Biochemist: Which surface of the target does this nanobody cover? The target is a glutathione-specific gamma-glutamylcyclotransferase from a Rhodospirillaceae bacterium.

Target sequence: MTPLSDKQLEDSLQKTLKENNDCKKVWVFAYGALMWAPCFKPEASSTGILKGWARKPCLWTLTARGSPEKPGIVFALDEAKGKVCNGLLLKISPSRLKTDLLSLWQREMYMGLYKPAWLPVTTEGKEIMAICFVVNRNHKLFIRDLSKISLIYAISDAQGEYGTCLEYYQKTLSSLNKLGLEDTDIQKLTAEVMKKSDI

Starting nanobody: EVQLAESGGGLVEPGGSLRLSCAASGRDFDVVAMGWGRQAPGKQRELVATIFFYGRTKYVDSVKGRFTISRDNAKNTVYLQMNSLKPEDTAVYYCNAIVVLPGGGLEHSWGQGTQVTVSS

Co-folded model of the target and the binder:
């Protein structure tokens, strides 16, 4: 899987925008680092529920939150019948639409780890179509079957240029907690990692 | 399982250069990175250069600007160009591959090693 060029990133963005008939109201669903470290200033935000998907620790990272010596594991949205993913809807300012979306594509699409999808996110009893970056299951770094013990060891040991892998999990949970949201599976996993690392 | 074959080690004077090669072969795995580690006597093996499948490279500070890792995808071969060699670079150099196993785990695979000696 080769990194996308600037042209390929722009083509992907234009294709995604053409798939939605209301291109003036663009919302992005944040479920990981975009919740606490967005690459743009959102015009508005609202808590959201994405049905049929789960926040899963299912992507290897050898940079940022890991290294070649000690690879880390980060989140993606993966299809999960009967499950939900709690997160944050972020509205892109119409006046900065192209600039902010290009920044987002550079951050999320460069490695080919994700696919952009328009999905219905429930907020305040209504559904909003939002851009969601779902996992590319064909990517080399996608994790199909990893034992819980291996997952715990990887998260506890990994660190990279942005900090430790464990910190990434803790910031995600802290962001959810500040929004009055939970992710019980990630809470349990993070607690097990902290026990292994004596934290 | 991946098989790694190194070559190119030897004796060189301080300030000299060497080029290491590593050919990777094997089946039924995805290589996500290749690299070079080194182990000096009495020390633990350390990765010093890595090239990711998407072409980005990473180096430890002690070799930055002197060592260059590159990959020939057609030959499934990785190279380490070592310039401005110092006595401190003396070590056994091991080719490394980081592979994704069928179950989704990551594993380091190491070659047999090639001796690099920097001495006057």
């Amino acid at each position: 899987m080769t990194p996308l060029s600037d042209k390929q990133l722009e083509d992907s963005l234009q294709k995604t925008l053409k798939e939605n008939n209301d291109c003036k109201k663009v919302w992005v669903f944040a479920y990981g680092a975009l919740m606490w470290a967005p690459c743009f200033k959102p015009e508005a935000s609202s808590t959201g529920i994405l049905k049929g998907w789960a926040r899963k620790p299912c992507l290897w990272t050898l940079t940022a939150r890991g290294s070649p010596e000690k690879p880390g594991i980060v989140f993606a949205l993966d299809e999960a019948k009967g499950k939900v993913c709690n997160g944050l809807l972020l509205k892109i300012s119409p006046s900065r639409l192209k600039t902010d979306l290009l920044s987002l594509w550079q951050r999320e699409m460069y490695m080919g780890l994700y696919k952009p999808a328009w999905l219905p996110v429930t907020t305040e009893g209504k559904e909003i179509m939002a851009i969601c970056f779902v996992v590319n299951r064909n990517h080399k770094l996608f994790i199909r079957d990893l034992s819980k013990i291996s997952l715990i060891y990887a998260i506890s040991d990994a660190q990279g240029e942005y900090g430790t892998c464990l910190e990434y999990y803790q910031k995600t949970l802290s962001s959810l907690n500040k929004l009055g949201l939970e992710d019980t599976d990630i809470q349990k996993l993070t607690a097990e990692v902290m026990k292994k690392s004596d934290i | 399982e991946v098989q790694l074959a190194e070559s190119g080690g030897g004796l060189v004077e301080p300030g000299g250069s060497l080029r290491l090669s590593c050919a990777a072969s094997g089946r039924d795995f995805d290589v996500v990175a290749m690299g070079w580690g080194r182990q000096a006597p009495g020390k633990q093996r350390e990765l010093v250069a890595t090239i990711f499948f998407y072409g980005r490279t990473k180096y430890v500070d002690s070799v930055k600007g002197r060592f260059t890792i590159s990959r020939d995808n057609a030959k499934n071969t990785v190279y380490l160009q070592m310039n401005s060699l110092k006595p401190e670079d003396t070590a056994v150099y091991y080719c490394n591959a980081i592979v994704v196993l069928p179950g989704g785990g990551l594993e380091h695979s190491w070659g047999q090693g090639t001796q690099v000696t920097v001495s006057s």

Structural biologist: Mostly loops. CDR1 meets target K140 and L141, while CDR2 extends from there to L62, T63, P68, M111 and the N-terminus. CDR3 reaches target W60, P68, P71 and D145. Numbering is sequential along each chain, not an antibody scheme. All the structures and effects on binding we discuss are computed rather than measured.

Biochemist: Start with F52D+F53L in CDR2. Binder F52 rests against target L62, T63 and P68, and F53 against M1, H139, K140 and L141. Is this a gain-of-affinity pair?

Structural biologist: No, predicted affinity is about unchanged, so the starting design remains our baseline. D52 has no stable partner, and L53 keeps only target M1 and K140. Binder Y54 adds contact with target M1 and hydrogen bonds to H139 and the M111 backbone, which may compensate.

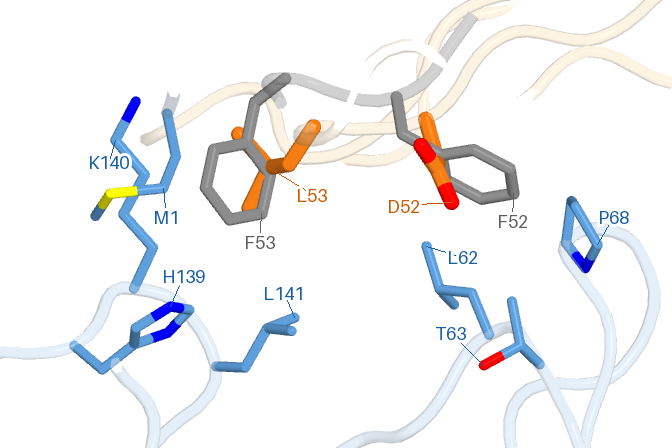
F52D+F53L near target M1, L62, T63, P68 and H139 to L141, with old side chains gray, new ones orange and target residues blue. Only one of the repeated predictions is pictured each time, with dashes for its possible hydrogen bonds; the text follows the consensus of the predictions, so the two can differ.

Biochemist: F52Y adds a hydroxyl to the ring lying against target L62, T63 and P68. Does this variant show enhanced affinity over the baseline?

Structural biologist: No, predicted affinity is greatly diminished. No reliable binding pose emerges, so I can only suggest that the site lacks room for a longer side chain.

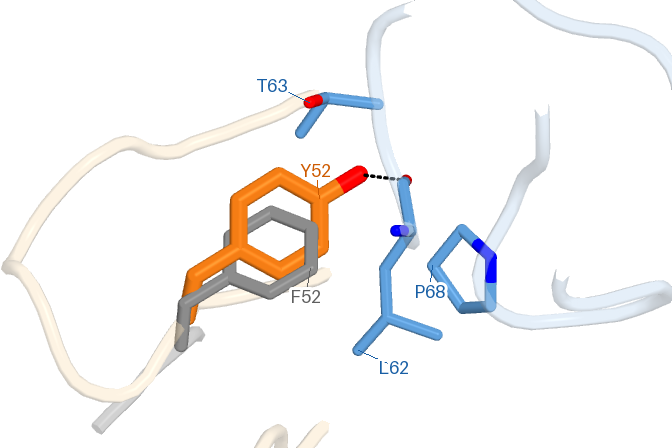
F52Y beside target L62, T63 and P68.

Biochemist: In V32Q+H108A, the original valine touches target K140 and L141, and the histidine hydrogen-bonds to the P68 backbone. Tell me whether the variant gains or loses affinity.

Structural biologist: It is predicted to lose heavily, and the nanobody cannot be placed with confidence. Making a hydrophobic contact polar could hurt, as could removing a hydrogen bond, but their effects cannot be separated here.

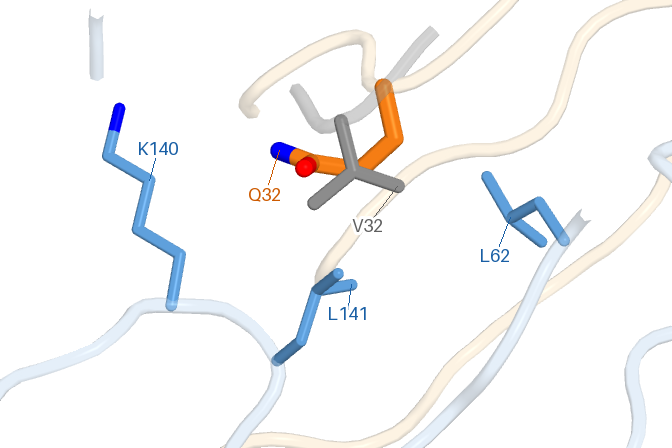
V32Q beside target L62, K140 and L141.

Biochemist: Binder V31, in CDR1, hydrogen-bonds through its backbone to target K140. Is V31T a gain-of-affinity mutation?

Structural biologist: Yes, predicted affinity improves, and V31T joins the baseline. T31 keeps that bond. Elsewhere, binder G103 gains a backbone-to-backbone hydrogen bond with target R144, alongside its existing one with D145, while binder F53 leaves target L141. Threonine is shaped like valine but more polar, which may suit an exposed position, though its own contacts do not explain the gain.

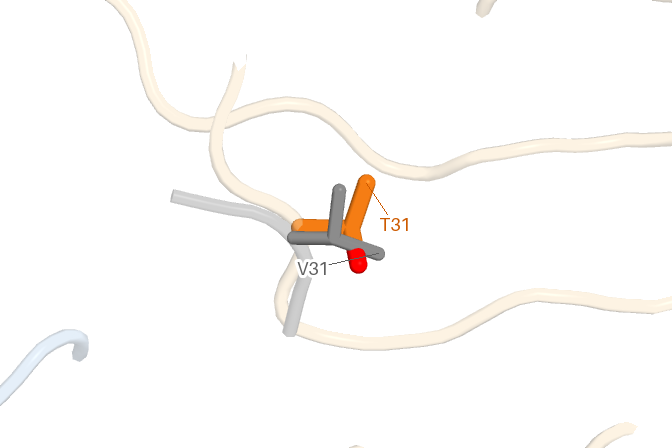
V31T, with no target residue close enough to be drawn.

Biochemist: L106V shortens a CDR3 leucine that sits against target W60 and P71. Is affinity enhanced over the new baseline?

Structural biologist: No, it falls sharply in the prediction. V106 still touches both residues, but binder G103 loses its bonds to target R144 and D145. New contacts, binder V100 on target W60 and a salt bridge from binder R56 to target E161, do not make up for it. Leucine's reach may hold CDR3 where its backbone can pair with the target.

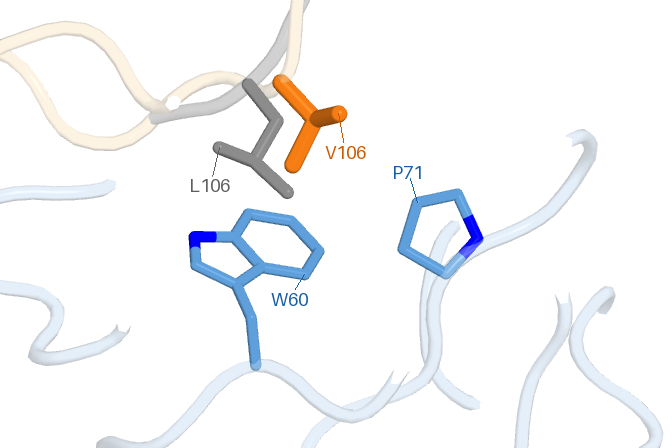
L106V beside target W60 and P71.

Biochemist: T31I+G104Q changes two residues that bond through their backbones, T31 to target K140 and G104 to target W60. Does the variant gain or lose affinity?

Structural biologist: It loses a great deal of predicted affinity. I31 keeps its bond, but Q104 gives up W60 and only grazes target L146, and binder G103 separates from R144 and D145. The CDR3 turn may need glycine's flexibility, although neither mutation is isolated.

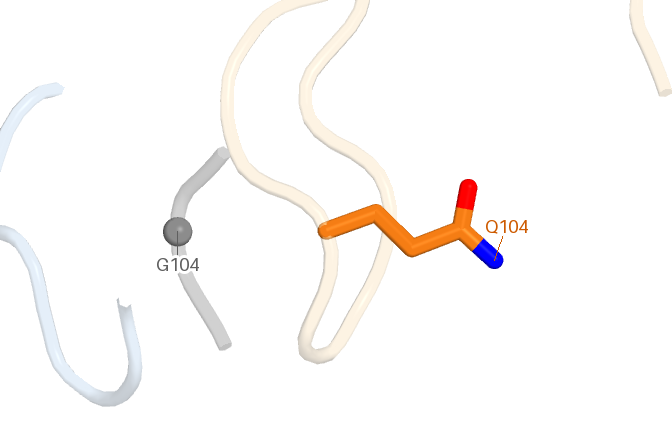
G104Q, with the old binder laid onto the new pose and no target residue near enough to draw.

Biochemist: Consider F52I+H108I. In the baseline, F52 contacts target L62, T63 and P68, and H108 bonds to the backbone of both P68 and E69. Is this a gain-of-affinity combination?

Structural biologist: No, it strongly reduces modelled affinity. I52 touches only L62, I108 lies against E69 without the hydrogen bonds, and binder F53 loses target H139. From this variant alone, either mutation could be responsible.

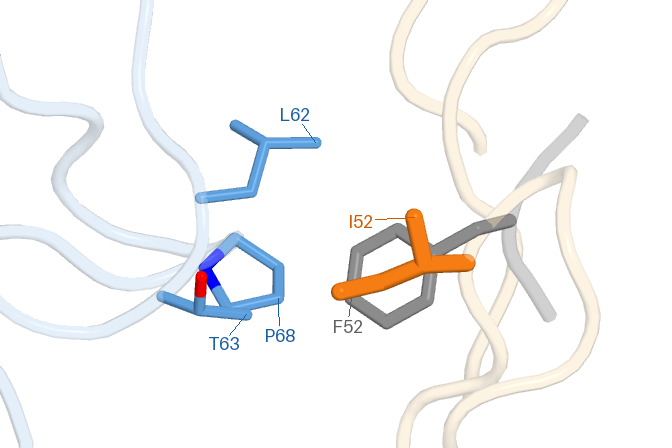
F52I beside target L62, T63 and P68.

Biochemist: Then take H108I alone, replacing the histidine that bonds to target P68 and E69. Does it show enhanced affinity over the baseline?

Structural biologist: No, computed affinity is much diminished. I108 only brushes P68, and binder L47 loses that proline, although binder V32 reaches target L62 and R56 pairs with target E161. This mutation is damaging by itself, probably because the target's backbone needs a polar partner that isoleucine cannot supply.

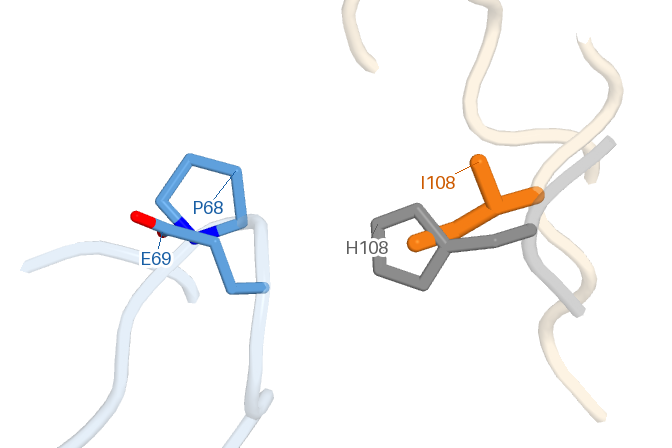
H108I beside target P68 and E69.

Biochemist: T31D+G104P returns to the positions whose backbones bond to target K140 and W60. Tell me whether it gains or loses affinity.

Structural biologist: The prediction is a large loss. D31 still bonds to K140, but P104 loses W60 and scarcely meets target L146. Binder G103 loses both backbone partners, even as binder R56 bridges to target E161. Proline restricts the backbone and has no amide hydrogen, so it plausibly disrupts the turn, though the aspartate may contribute.

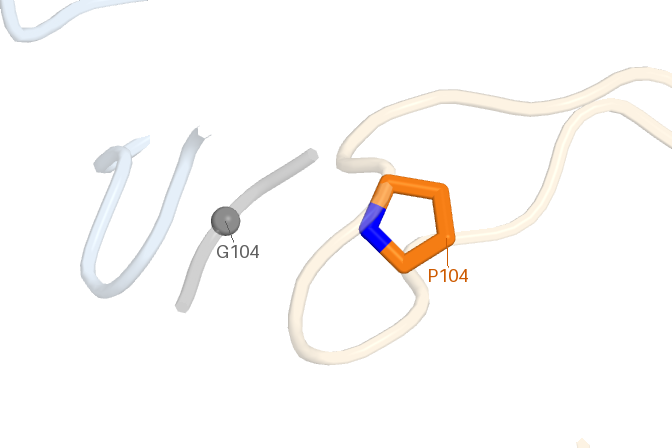
G104P, with the old binder superimposed on the new pose and no target residue within drawing distance.

Biochemist: Binder I98, in CDR3, leans on target P68. Is I98M a gain-of-affinity mutation?

Structural biologist: No, it is expected to reduce affinity severely. M98 touches target L62 as well as P68, while binder F53 loses target H139. Those contacts hardly explain so large a drop. Perhaps flexible methionine supports the interface less firmly than a branched side chain.

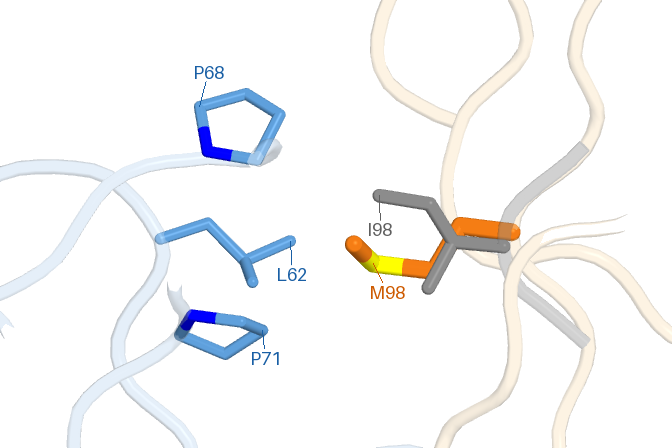
I98M among target L62, P68 and P71.

Biochemist: L106W puts a large aromatic in place of the leucine against target W60 and P71. Does this variant show enhanced affinity?

Structural biologist: No, predicted affinity is far lower, and there is no dependable pose. Since both valine and tryptophan fare badly, I infer that this spot selects for size and shape as well as hydrophobicity.

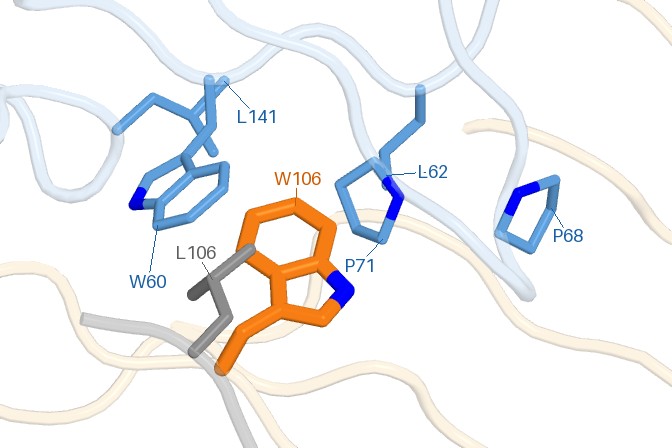
L106W with target W60, L62, P68, P71 and L141.

Biochemist: Now F52I alone, replacing the ring against target L62, T63 and P68. Does it gain or lose affinity?

Structural biologist: It gains predicted affinity, so the baseline becomes V31T+F52I. I52 retains L62 and P68. Binder V32, F53 and R56 pick up target L62, L141 and T63, respectively, while binder L47 loses P68. A compact hydrophobic residue may let its neighbours settle closer. This also points to H108I as the cause of the loss in F52I+H108I.

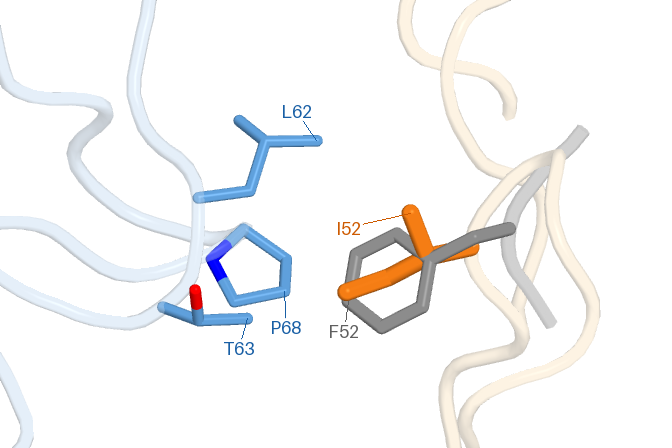
F52I with target L62, T63 and P68.

Biochemist: Binder V100, in CDR3, makes only glancing contact with target K140. Is V100I a gain-of-affinity mutation?

Structural biologist: No, modelled affinity drops steeply. I100 makes fuller contact with K140 and nothing else is visibly lost, so the contacts leave this result unexplained.

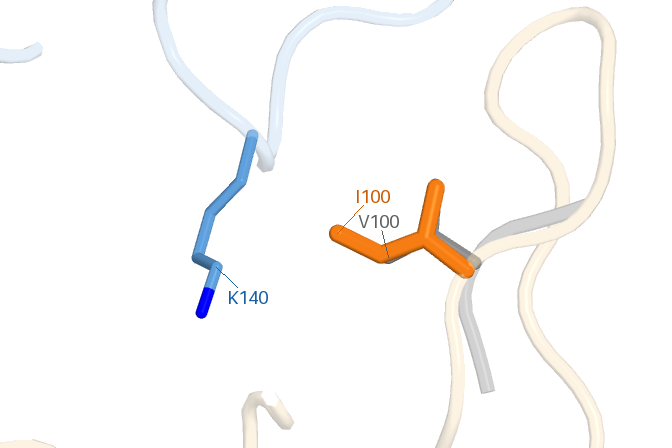
V100I beside target K140.

Biochemist: I52R puts arginine where isoleucine touches target L62 and P68. Is affinity enhanced over the baseline?

Structural biologist: No, it is predicted to be greatly diminished, with no trustworthy pose. Aspartate is tolerated here alongside F53L, so charge as such seems an incomplete explanation. Excess length would account for both arginine and tyrosine.

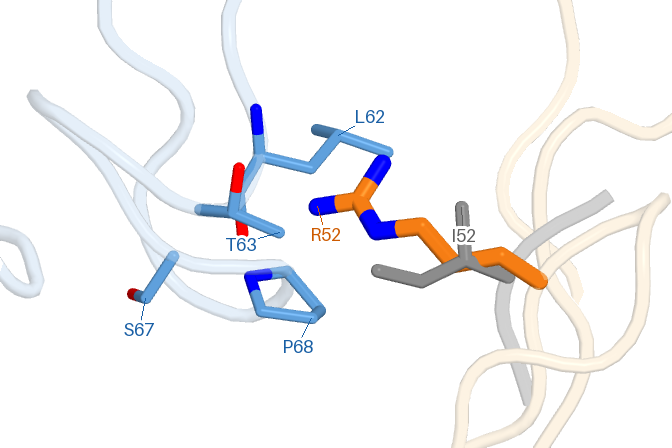
I52R laid onto the earlier design's pose, with target L62, T63, S67 and P68.

Biochemist: In Y54K+G104V, the original tyrosine lies against target P3 and M111, and the glycine bonds to W60. Tell me whether the variant gains or loses affinity.

Structural biologist: It loses heavily in the prediction. K54 just skims target T2, and the V104 backbone bonds to target S150 instead of W60. Binder G103 loses target R144, and binder R56 loses the salt bridge to E161 that it makes in this baseline. Lost aromatic packing and a rearranged CDR3 could both contribute.

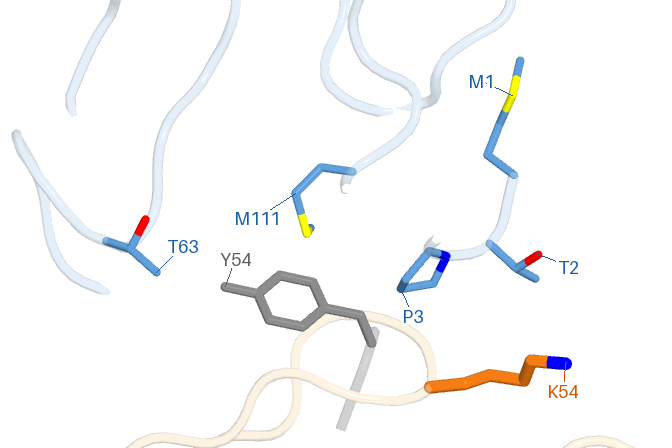
Y54K with target M1, T2, P3, T63 and M111.

Biochemist: D30W+T31Y alters two CDR1 residues that hold target K140, D30 by a salt bridge and T31 through its backbone. Is this a gain-of-affinity pair?

Structural biologist: No, it greatly reduces computed affinity. W30 lies against target M1 and K140, and Y31 has no lasting contact. Binder V100 gains K140, but V32 and F53 both lose it, and F53 also loses H139. The two bulky rings probably disturb the arrangement around that lysine, besides removing its charge partner.

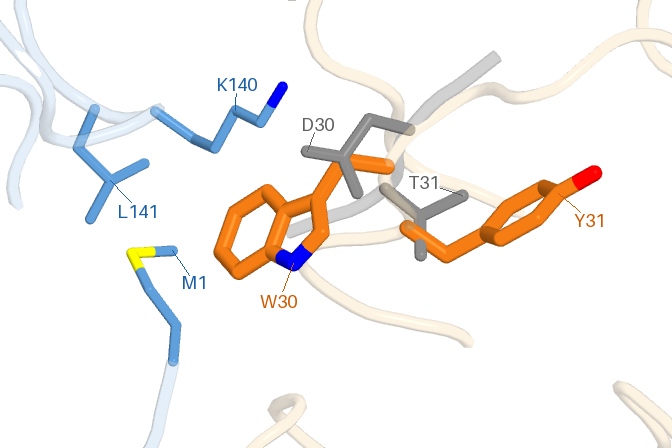
D30W+T31Y near target M1, K140 and L141.

Biochemist: Take R56K+I98L. Binder R56 touches target T63 and forms the salt bridge with E161, while I98 rests on P68. Does this variant show enhanced affinity over the baseline?

Structural biologist: Yes, predicted affinity is enhanced, and both mutations are kept. K56 preserves both of arginine's interactions, and L98 reaches target P71 as well as P68, although binder F53 loses target H139. Leucine's branching may fit the two prolines better than isoleucine or methionine does, but neither mutation can take the credit alone.

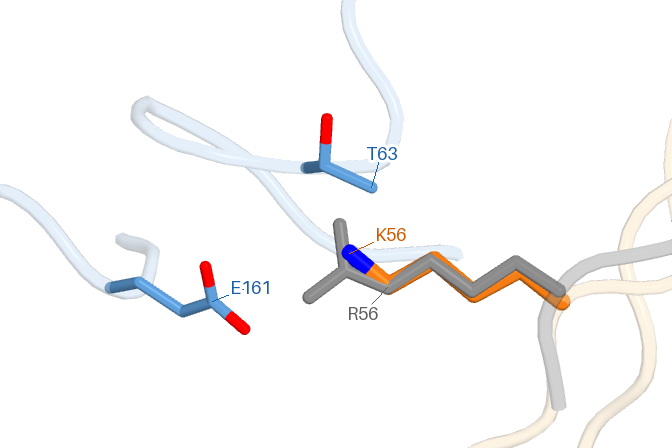
R56K beside target T63 and E161.

Biochemist: Which design is best overall?

Structural biologist: The one carrying V31T+F52I+R56K+I98L. It is predicted to bind far better than the start, and its interface is modelled with confidence.

Its sequence is: EVQLAESGGGLVEPGGSLRLSCAASGRDFDTVAMGWGRQAPGKQRELVATIIFYGKTKYVDSVKGRFTISRDNAKNTVYLQMNSLKPEDTAVYYCNALVVLPGGGLEHSWGQGTQVTVSS

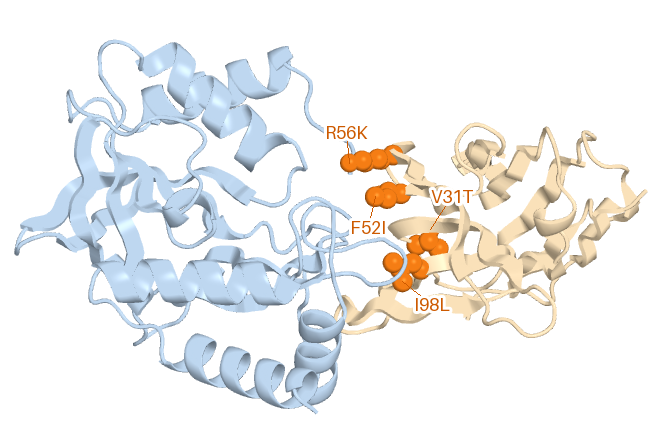
The whole final complex, with the target pale blue, the binder pale orange and side chains that differ from the start as orange spheres.

Biochemist: So what does this target want from a binder?

Structural biologist: The predictions favor closely fitted aliphatic side chains over target W60, L62, P68 and P71: isoleucine at binder 52, leucine at 106 and, together with K56, leucine at 98. Binder V32 and F53 cover target K140 and L141, while Y54 covers P3 and M111.

Around that packing, they favor specific polar partners. Binder D30 and the T31 backbone hold target K140, and H108 bonds to the backbone of P68 and E69. Binder K56 pairs with target E161, though a salt bridge there does not rescue otherwise poor variants. Binder G103 pairs with the backbone of target R144 and D145, and G104 bonds to W60. Glycine looks safest at 104, although every replacement comes with a second mutation.

They disfavor tyrosine or arginine at binder 52, methionine at 98, isoleucine at 100 or 108, valine or tryptophan at 106, and paired aromatics at 30 and 31. Extra contact alone is a poor guide. The predictions favor modest changes of shape that keep the backbone hydrogen bonds intact.